Antibody Fv variants against a phosphotransferase enzyme IIA component

The target is the putative lichenan-specific phosphotransferase enzyme IIA component of Aerococcus christensenii: MEEELLSTIMTIIMKSGQAKDACYRALQAAKKGEETATLLQEATDFMNEAHQAQTTLMSQEASGVEFKLSLLVVHAQDHLMTTLTYMDLVKELIALYEQGQIKRD

Starting Fv (chains H: and L:, each numbered sequentially; unprefixed residues are the target's): VH: EVQLVESGGGLVQPGRSLRLSCTTSGFTSNFVLTSWFRQAPGKGLEWVGFIFSHDGVSTAEYAAFVKGRFTISRDDSRSIAYLQMTSLKPEDTAVYYCSRNSGVSLAFEYWGQGTLVTVSS VL: DILMTQTPLSLSVTPGQPASISCKSSQSLRLTNGITLLYWYLQKPGQSPQLLIYEASKRASGVPERFSGSGSGTDFTLKIRRVEAEDVGVYYCMQTLRLPYTFGQGTKVEIK

In silico complex, binder last:
């Protein structure tokens, strides 16, 4: 039902943003030589919540629920996918800091 | 420091218009869900409507009893949300609150002090 | 619309004793991805509402541990383990699963 669509869309955007923020904080921790695993786990947990919300949306569409495509729906999908890419890149950057291949004064 | 401040309330005659403002400060997230609620004297809380914004994409939704009469808008550059009320009725008399999520949840965690709107002949 | 029904509507409590407030919804508040969109608010006398519990059971920032929320589906409970004088006010449950967002009628908590 479209009645749940808006709540689902807002959840995707919000949880994706939370994952991105936790991942950004992990990168900042890596720059300072601090522990990163807890923050990366937070980012993963938030991303899993966003993915579950997206899976619900996709299941509703596949079952024949009619949606109105909107810029907000497209924005949610874009935010989810760009966050996934950001997290992958941050993990690579953290690896470079942990290997000592990026400047530390 | 996070702050929300409503303004623009007052006494108005039925049929007239009034615009309320909700000025926000201290928020760091661009995931913005700003809602208006109201509370008639001696009564419970009632949802009026919201505007949701993220990265320049926005949408607004309204309770049925105000649809067509109230409009919610936002000026992101000034961090101000507006509630434009038209065709006011005596039953619109209430304290109006603006409220906003923190950016870490969809919950309405932050509330202003409220502004009183009285609609009376 | 989702109807939210609170019981009791009024509660008088001796300080230090527990309090329990029930909220029942006319439909499940579980989003199909598992998140439950049920919230508890306290409005102290003369003040704006303050968030206590979000997503049925999570405490908002700064909320004392004596407050806890539980429940699933359509039946929810707010518990105050040991009521303090500052806990007086009106407690509301609210749902955000569907528009319009709706509140319970409120439960007034007073100290004996």
């Amino acid at each position: 039902m479209e009645e749940e669509l808006l709540s689902t869309i807002m959840t995707i955007i919000m949880k994706s943003g939370q994952a991105k923020d936790a991942c950004y904080r992990a990168l900042q921790a890596a720059k300072k030589g601090e522990e990163t695993a807890t923050l990366l786990q937070e980012a993963t947990d938030f991303m899993n919540e966003a993915h579950q919300a997206q899976t619900t949306l996709m299941s509703q569409e596949a079952s024949g629920v009619e949606f109105k495509l909107s810029l907000l729906v497209v924005h949610a999908q874009d935010h989810l996918m760009t966050t996934l890419t950001y997290m992958d890149l941050v993990k690579e950057l953290i690896a470079l800091y942990e290997q000592g291949q990026i400047k530390r004064d | 420091e996070v702050q929300l401040v409503e303004s623009g309330g007052g006494l108005v005659q039925p049929g007239r218009s009034l615009r309320l403002s909700c000025t926000t400060s201290g928020f760091t997230s661009n995931f913005v869900l700003t809602s208006w609620f109201r509370q008639a004297p001696g009564k419970g809380l009632e949802w009026v409507g919201f505007i949701f914004s993220h990265d320049g994409v926005s949408t607004a939704e309204y309770a049925a009893f105000v649809k067509g009469r109230f409009t919610i808008s936002r000026d992101d550059s000034r961090s101000i949300a507006y509630l434009q009320m038209t065709s006011l009725k005596p039953e619109d008399t209430a304290v109006y609150y603006c409220s906003r999520n923190s950016g870490v949840s969809l919950a309405f965690e932050y509330w202003g002090q409220g502004t009183l709107v009285t609609v009376s002949s | 619309d989702i109807l939210m029904t609170q019981t009791p509507l009024s509660l008088s409590v001796t300080p230090g004793q527990p309090a329990s407030i029930s909220c029942k919804s006319s439909q499940s508040l579980r989003l199909t991805n598992g998140i439950t969109l049920l919230y508890w608010y306290l409005q102290k006398p003369g003040q704006s509402p303050q968030l206590l519990i979000y997503e049925a059971s999570k405490r908002a920032s700064g909320v004392p541990e004596r407050f806890s929320g539980s429940g699933s589906g359509t039946d929810f409970t707010l518990k105050i383990r040991r009521v303090e004088a500052e806990d007086v006010g009106v407690y509301y449950c609210m749902q955000t699963l569907r528009l319009p967002y709706t509140f319970g009628q409120g439960t007034k908590v007073e100290i004996k």

All structures and binding outcomes here are computed predictions, not measurements.

1. H:A107, in CDR-H3, makes no lasting target contact. Is it correct to say that H:A107G outperforms the starting design, our reference? Incorrect; it is predicted to underperform badly, with no reliable pose. Contacts do not explain this, though glycine may loosen the loop.

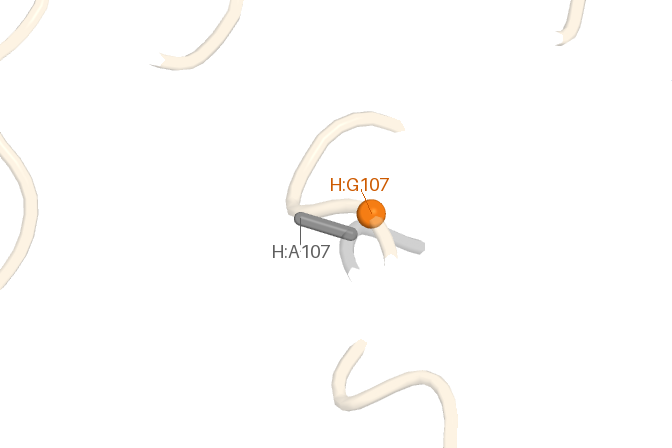
H:A107G on the reference pose, with no target residue in range; close-ups show old side chains in gray, new ones in orange and target residues in blue. In every panel, a dashed line is a polar contact in that particular model; a bond that most other predictions lack is treated as absent in the text.

2. H:S105, in CDR-H3, grazes M14 and Q18. True or false: H:S105Y strengthens binding. False; predicted binding gets weaker. No dependable pose emerges, perhaps because the bulky ring lacks room against the target helix.

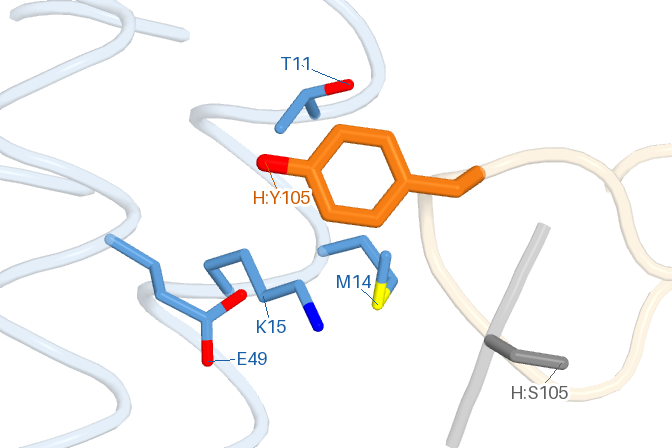
H:S105Y on the reference pose, with T11, M14, K15 and E49.

3. L:I35, in CDR-L1, lightly touches T11, K15 and E49. Might L:I35K be expected to bind more poorly? Yes, much poorer binding is expected, and the pose is uncertain. A positive charge beside K15 may cost more than pairing with E49 could repay.

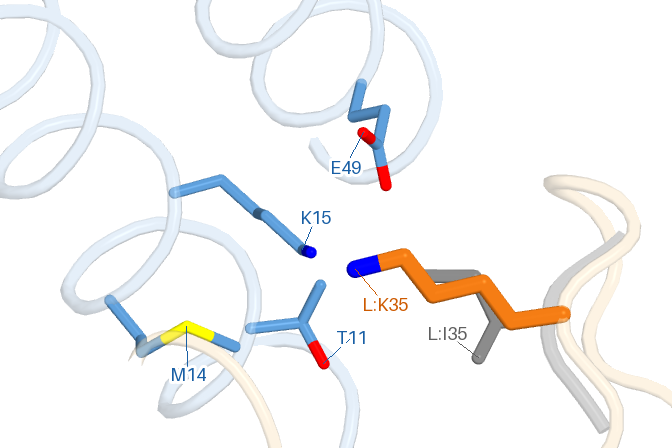
L:I35K on the reference pose, with T11, M14, K15 and E49.

4. L:R98, in CDR-L3, lies against E3 and forms a salt bridge with it. Is it correct to say that L:R98Y outperforms the reference? Incorrect; predicted performance is on par, so arginine stays. Tyrosine still rests on E3, and L:L31 gains contact with T11. The salt bridge appears dispensable.

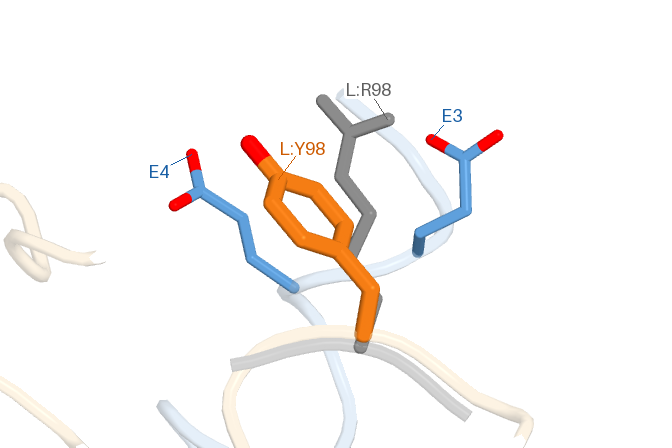
L:R98Y with E3 and E4.

5. H:D55 in CDR-H2 rests on H75, L:T32 in CDR-L1 on T56, and L:R98 pairs with E3. True or false: H:D55A + L:T32I + L:R98G strengthens binding. False; modelled binding gets far weaker, with no trustworthy pose. Trimming two side chains and removing a hydroxyl may disturb several patches at once, but no single mutation can be blamed.

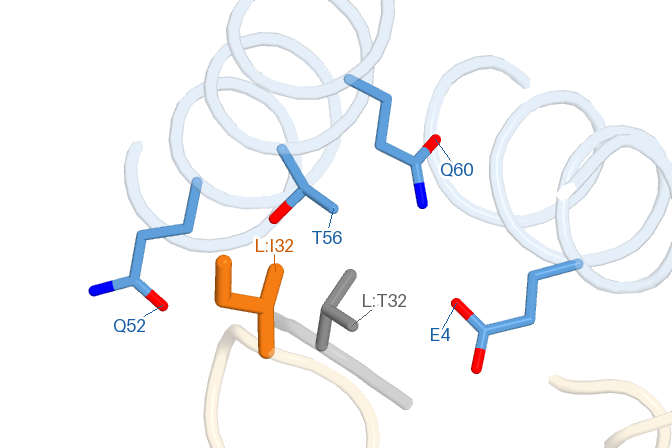
L:T32I on the reference pose, with E4, Q52, T56 and Q60.

6. H:G103, in CDR-H3, brushes M14 and Q18. Might H:G103S be expected to bind more poorly? No; it is predicted to bind better and becomes the reference. Serine only skims Q18, and H:V104 loses its backbone hydrogen bond to that residue. The contacts leave the gain unexplained; serine may restrain the loop.

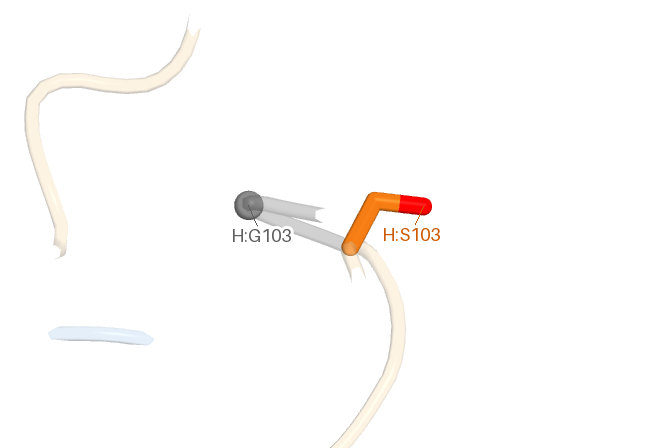
H:G103S, with no target residue close enough to draw.

7. H:L106, in CDR-H3, packs against M10. Is it correct to say that H:L106P outperforms the reference? Incorrect; it is predicted to underperform and finds no convincing pose. With the rest of this design unchanged, proline's short, rigid ring may be unable to replace leucine on M10.

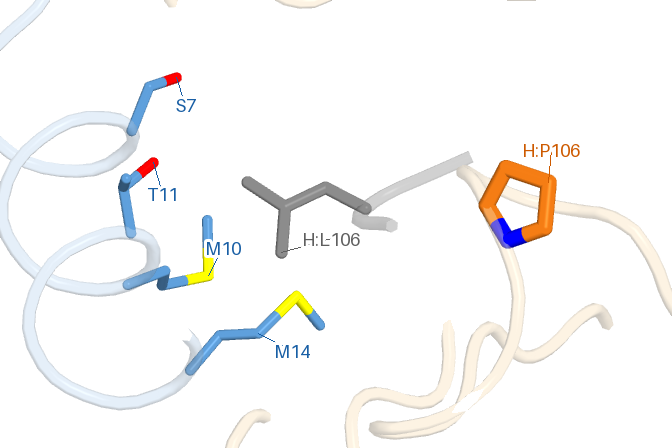
H:L106P on the reference pose, with S7, M10, T11 and M14.

8. H:H54, in CDR-H2, nestles against I13, H75 and H79, hydrogen-bonding to H75 through backbone and side chain. True or false: H:H54Y strengthens binding. False; computed binding gets much weaker, and no pose is secure. Tyrosine is longer and lacks histidine's ring nitrogens, so it probably fits this partly polar site badly.

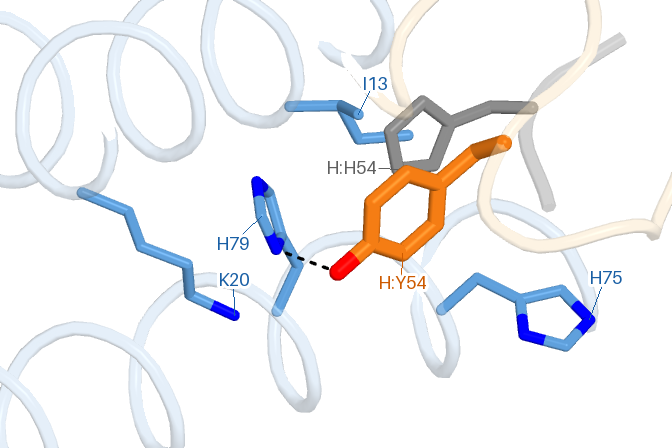
H:H54Y with I13, K20, H75 and H79.

9. H:F52 in CDR-H2 covers M10, I13 and L72, H:L106 meets M10, and L:R98 meets E3. Might H:F52L + H:L106M + L:R98N be expected to bind more poorly? Yes, far poorer binding is expected, without a settled pose. Losing the aromatic ring over a hydrophobic patch is a plausible cause, though these mutations are not tested separately.

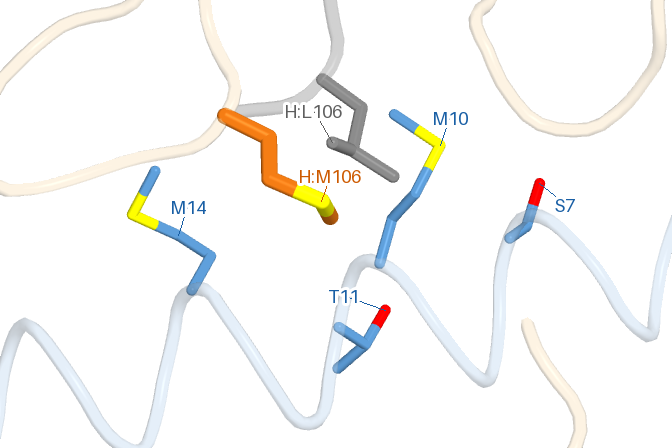
H:L106M with S7, M10, T11 and M14.

10. L:G34, in CDR-L1, has no persistent target contact. Is it correct to say that L:G34S outperforms the reference? Correct; it is predicted to outperform it by a wide margin and takes its place. Serine hydrogen-bonds to Q52. L:L31 moves from E4 to T8 and T11, L:T32 leaves T56, and H:V104 regains its backbone bond to Q18. A small hydroxyl suits the glutamine amide and seems to anchor the loop in a better position.

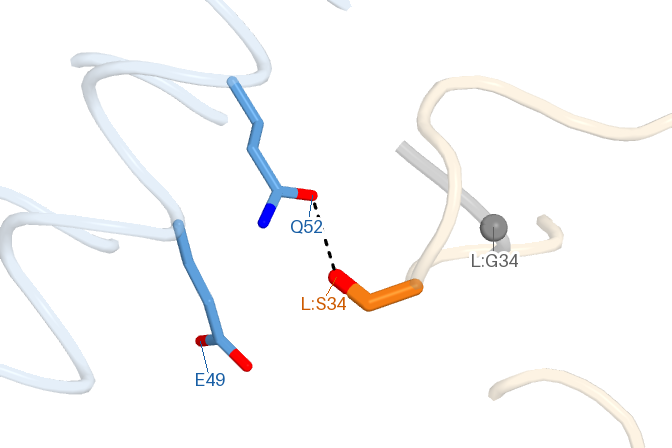
L:G34S with E49 and Q52.

11. In CDR-H2, H:F50 rests on L6, while H:H54 contacts I13, H75 and H79; L:N33 in CDR-L1 grazes Q52. True or false: H:F50I + H:H54D + L:N33T strengthens binding. False; predicted binding gets weaker. Isoleucine hardly reaches L6, aspartate hydrogen-bonds to H75 and H79 but leaves I13, and threonine still only grazes Q52. H:E61 also loses L6, and H:D55 loses H75. The lost packing may outweigh the gains, which include a salt bridge from L:E55 to K15.

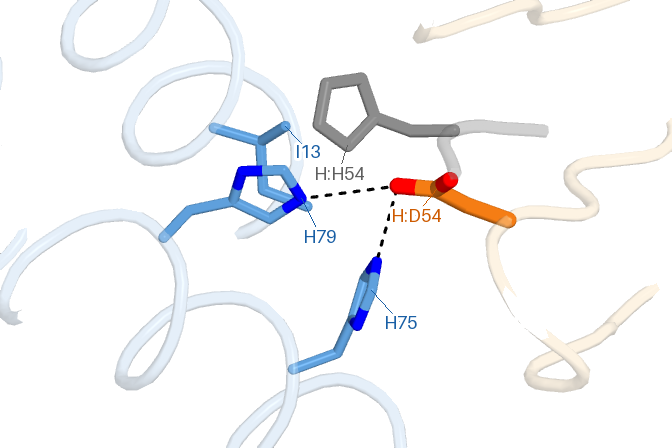
H:H54D with I13, H75 and H79.

12. H:V57 in CDR-H2 packs against L71, L72 and H75, and the H:V104 backbone bonds to Q18. L:T32 now rests on Q52 and A53, hydrogen-bonding to Q52. Might H:V57T + H:V104L + L:T32N be expected to bind more poorly? Yes, much poorer binding is expected. The new threonine makes no stable contact, and asparagine only brushes Q52, A53 and T56, although leucine's backbone bonds to both K15 and Q18. A hydroxyl probably suits the leucine patch poorly, but the lost bond to Q52 could matter too.

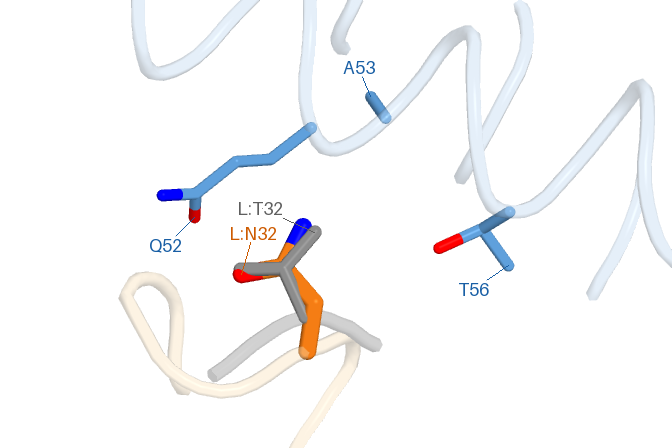
L:T32N with Q52, A53 and T56.

13. In CDR-H3, H:S103 skims M14 and Q18, H:L106 packs against M10 and M14, and H:F108 has no regular target contact. Is it correct to say that H:S103G + H:L106P + H:F108E outperforms the reference? Correct; it is predicted to do better and becomes the reference. Proline lies against Q18 and F46, the restored glycine grazes M14, G17 and Q18, and glutamate makes no steady contact. H:V32 and H:F52 take up M14 and H:F50 takes up M10, as H:F31 and H:L33 withdraw. Proline alone fared worse in variant 7, before L:G34S, so its value probably depends on its surroundings. No single mutation earns the credit.

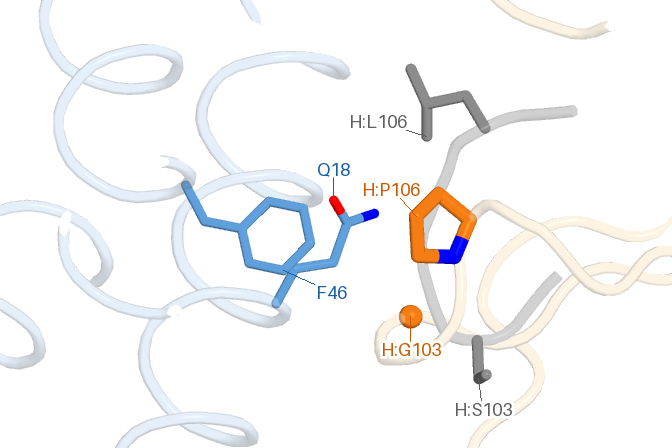
H:L106P and H:S103G with Q18 and F46, the old binder overlaid on the new pose.

14. L:I35 now packs against K15 and E49. True or false: L:I35R strengthens binding. False; modelled binding gets far weaker. Arginine hydrogen-bonds to T11 but brings its charge close to K15. H:V32 loses M14, H:P106 loses F46, and L:L31 loses its backbone bond to T56. As with lysine in variant 3, repulsion from K15 is a likely cause.

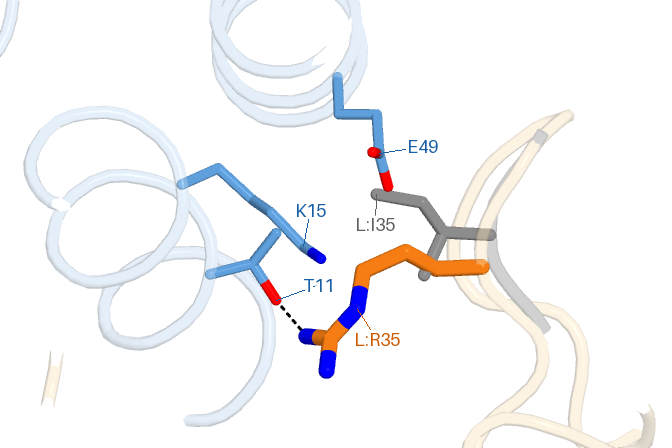
L:I35R with T11, K15 and E49.

15. L:L31, in CDR-L1, rests on T8 and T11, and its backbone bonds to T56. Might L:L31T be expected to bind more poorly? Yes, far poorer binding is expected. Threonine holds no lasting contact, L:T32 loses its bond to Q52, and H:V32 and H:P106 slip off M14 and F46. Leucine's longer nonpolar side chain probably seats this loop, with effects reaching the heavy chain.

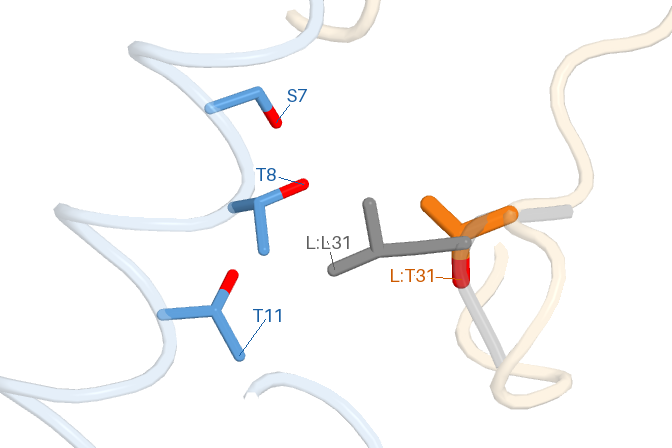
L:L31T with S7, T8 and T11.

16. L:Y101, in CDR-L3, only just reaches M10. Is it correct to say that L:Y101S outperforms the reference? Incorrect; predicted performance is on par, so tyrosine stays. Serine has no stable target contact, while H:F50 picks up L6. The ring appears to add little to this interface.

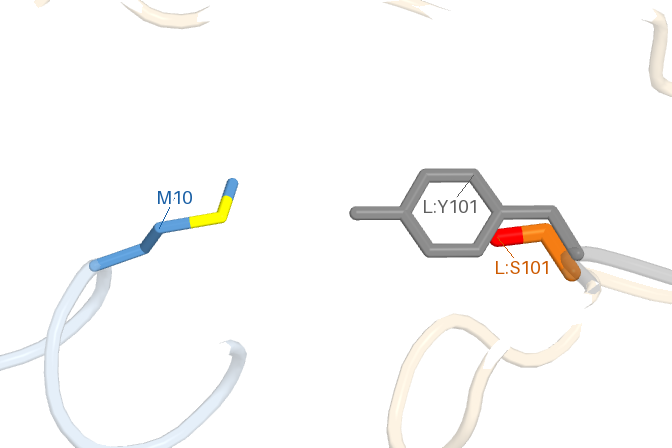
L:Y101S with M10.

The best design is variant 13, which carries H:L106P + H:F108E + L:G34S relative to the start. It is predicted to bind far better than the starting Fv, with a confidently modelled interface: VH: EVQLVESGGGLVQPGRSLRLSCTTSGFTSNFVLTSWFRQAPGKGLEWVGFIFSHDGVSTAEYAAFVKGRFTISRDDSRSIAYLQMTSLKPEDTAVYYCSRNSGVSPAEEYWGQGTLVTVSS VL: DILMTQTPLSLSVTPGQPASISCKSSQSLRLTNSITLLYWYLQKPGQSPQLLIYEASKRASGVPERFSGSGSGTDFTLKIRRVEAEDVGVYYCMQTLRLPYTFGQGTKVEIK

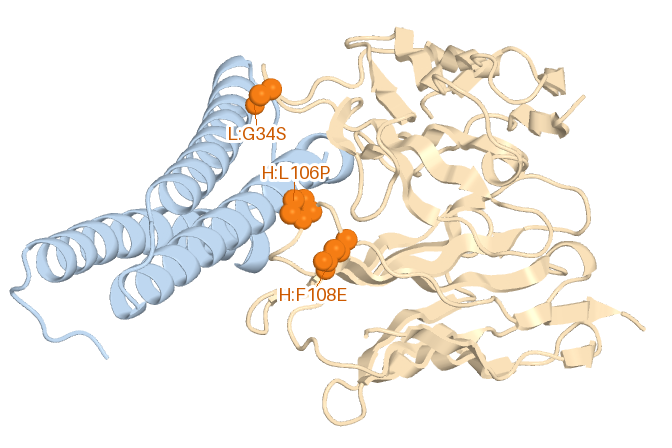
The final complex, with the target pale blue, the binder pale orange and side chains that differ from the start as orange spheres.

Against this target, the predictions favor nonpolar cover for M10, I13, M14, L71 and L72, supplied by H:F50, H:F52, H:V32 and H:V57, with histidine at H:54 to combine packing and hydrogen bonding at H75. In CDR-L1 they favor leucine at L:31 against T8 and T11, small hydroxyl side chains at L:32 and L:34 for Q52, and uncharged isoleucine at L:35 against K15 and E49. Nearby, L:E55 and L:K58 form salt bridges with K15 and E49 respectively, though each also lies near a like charge. The backbones of L:T96 and L:L97 hold S7, while L:98 and L:101 each tolerate the one substitution tried alone.

Proline at H:106, against Q18 and F46, is favored only alongside the other final mutations. The predictions argue against positive charge at L:35, threonine at L:31, tyrosine at H:54 or H:105, and glycine at H:107. Less certainly, since the evidence comes from combined mutations, they discourage smaller or more polar side chains over the hydrophobic patch.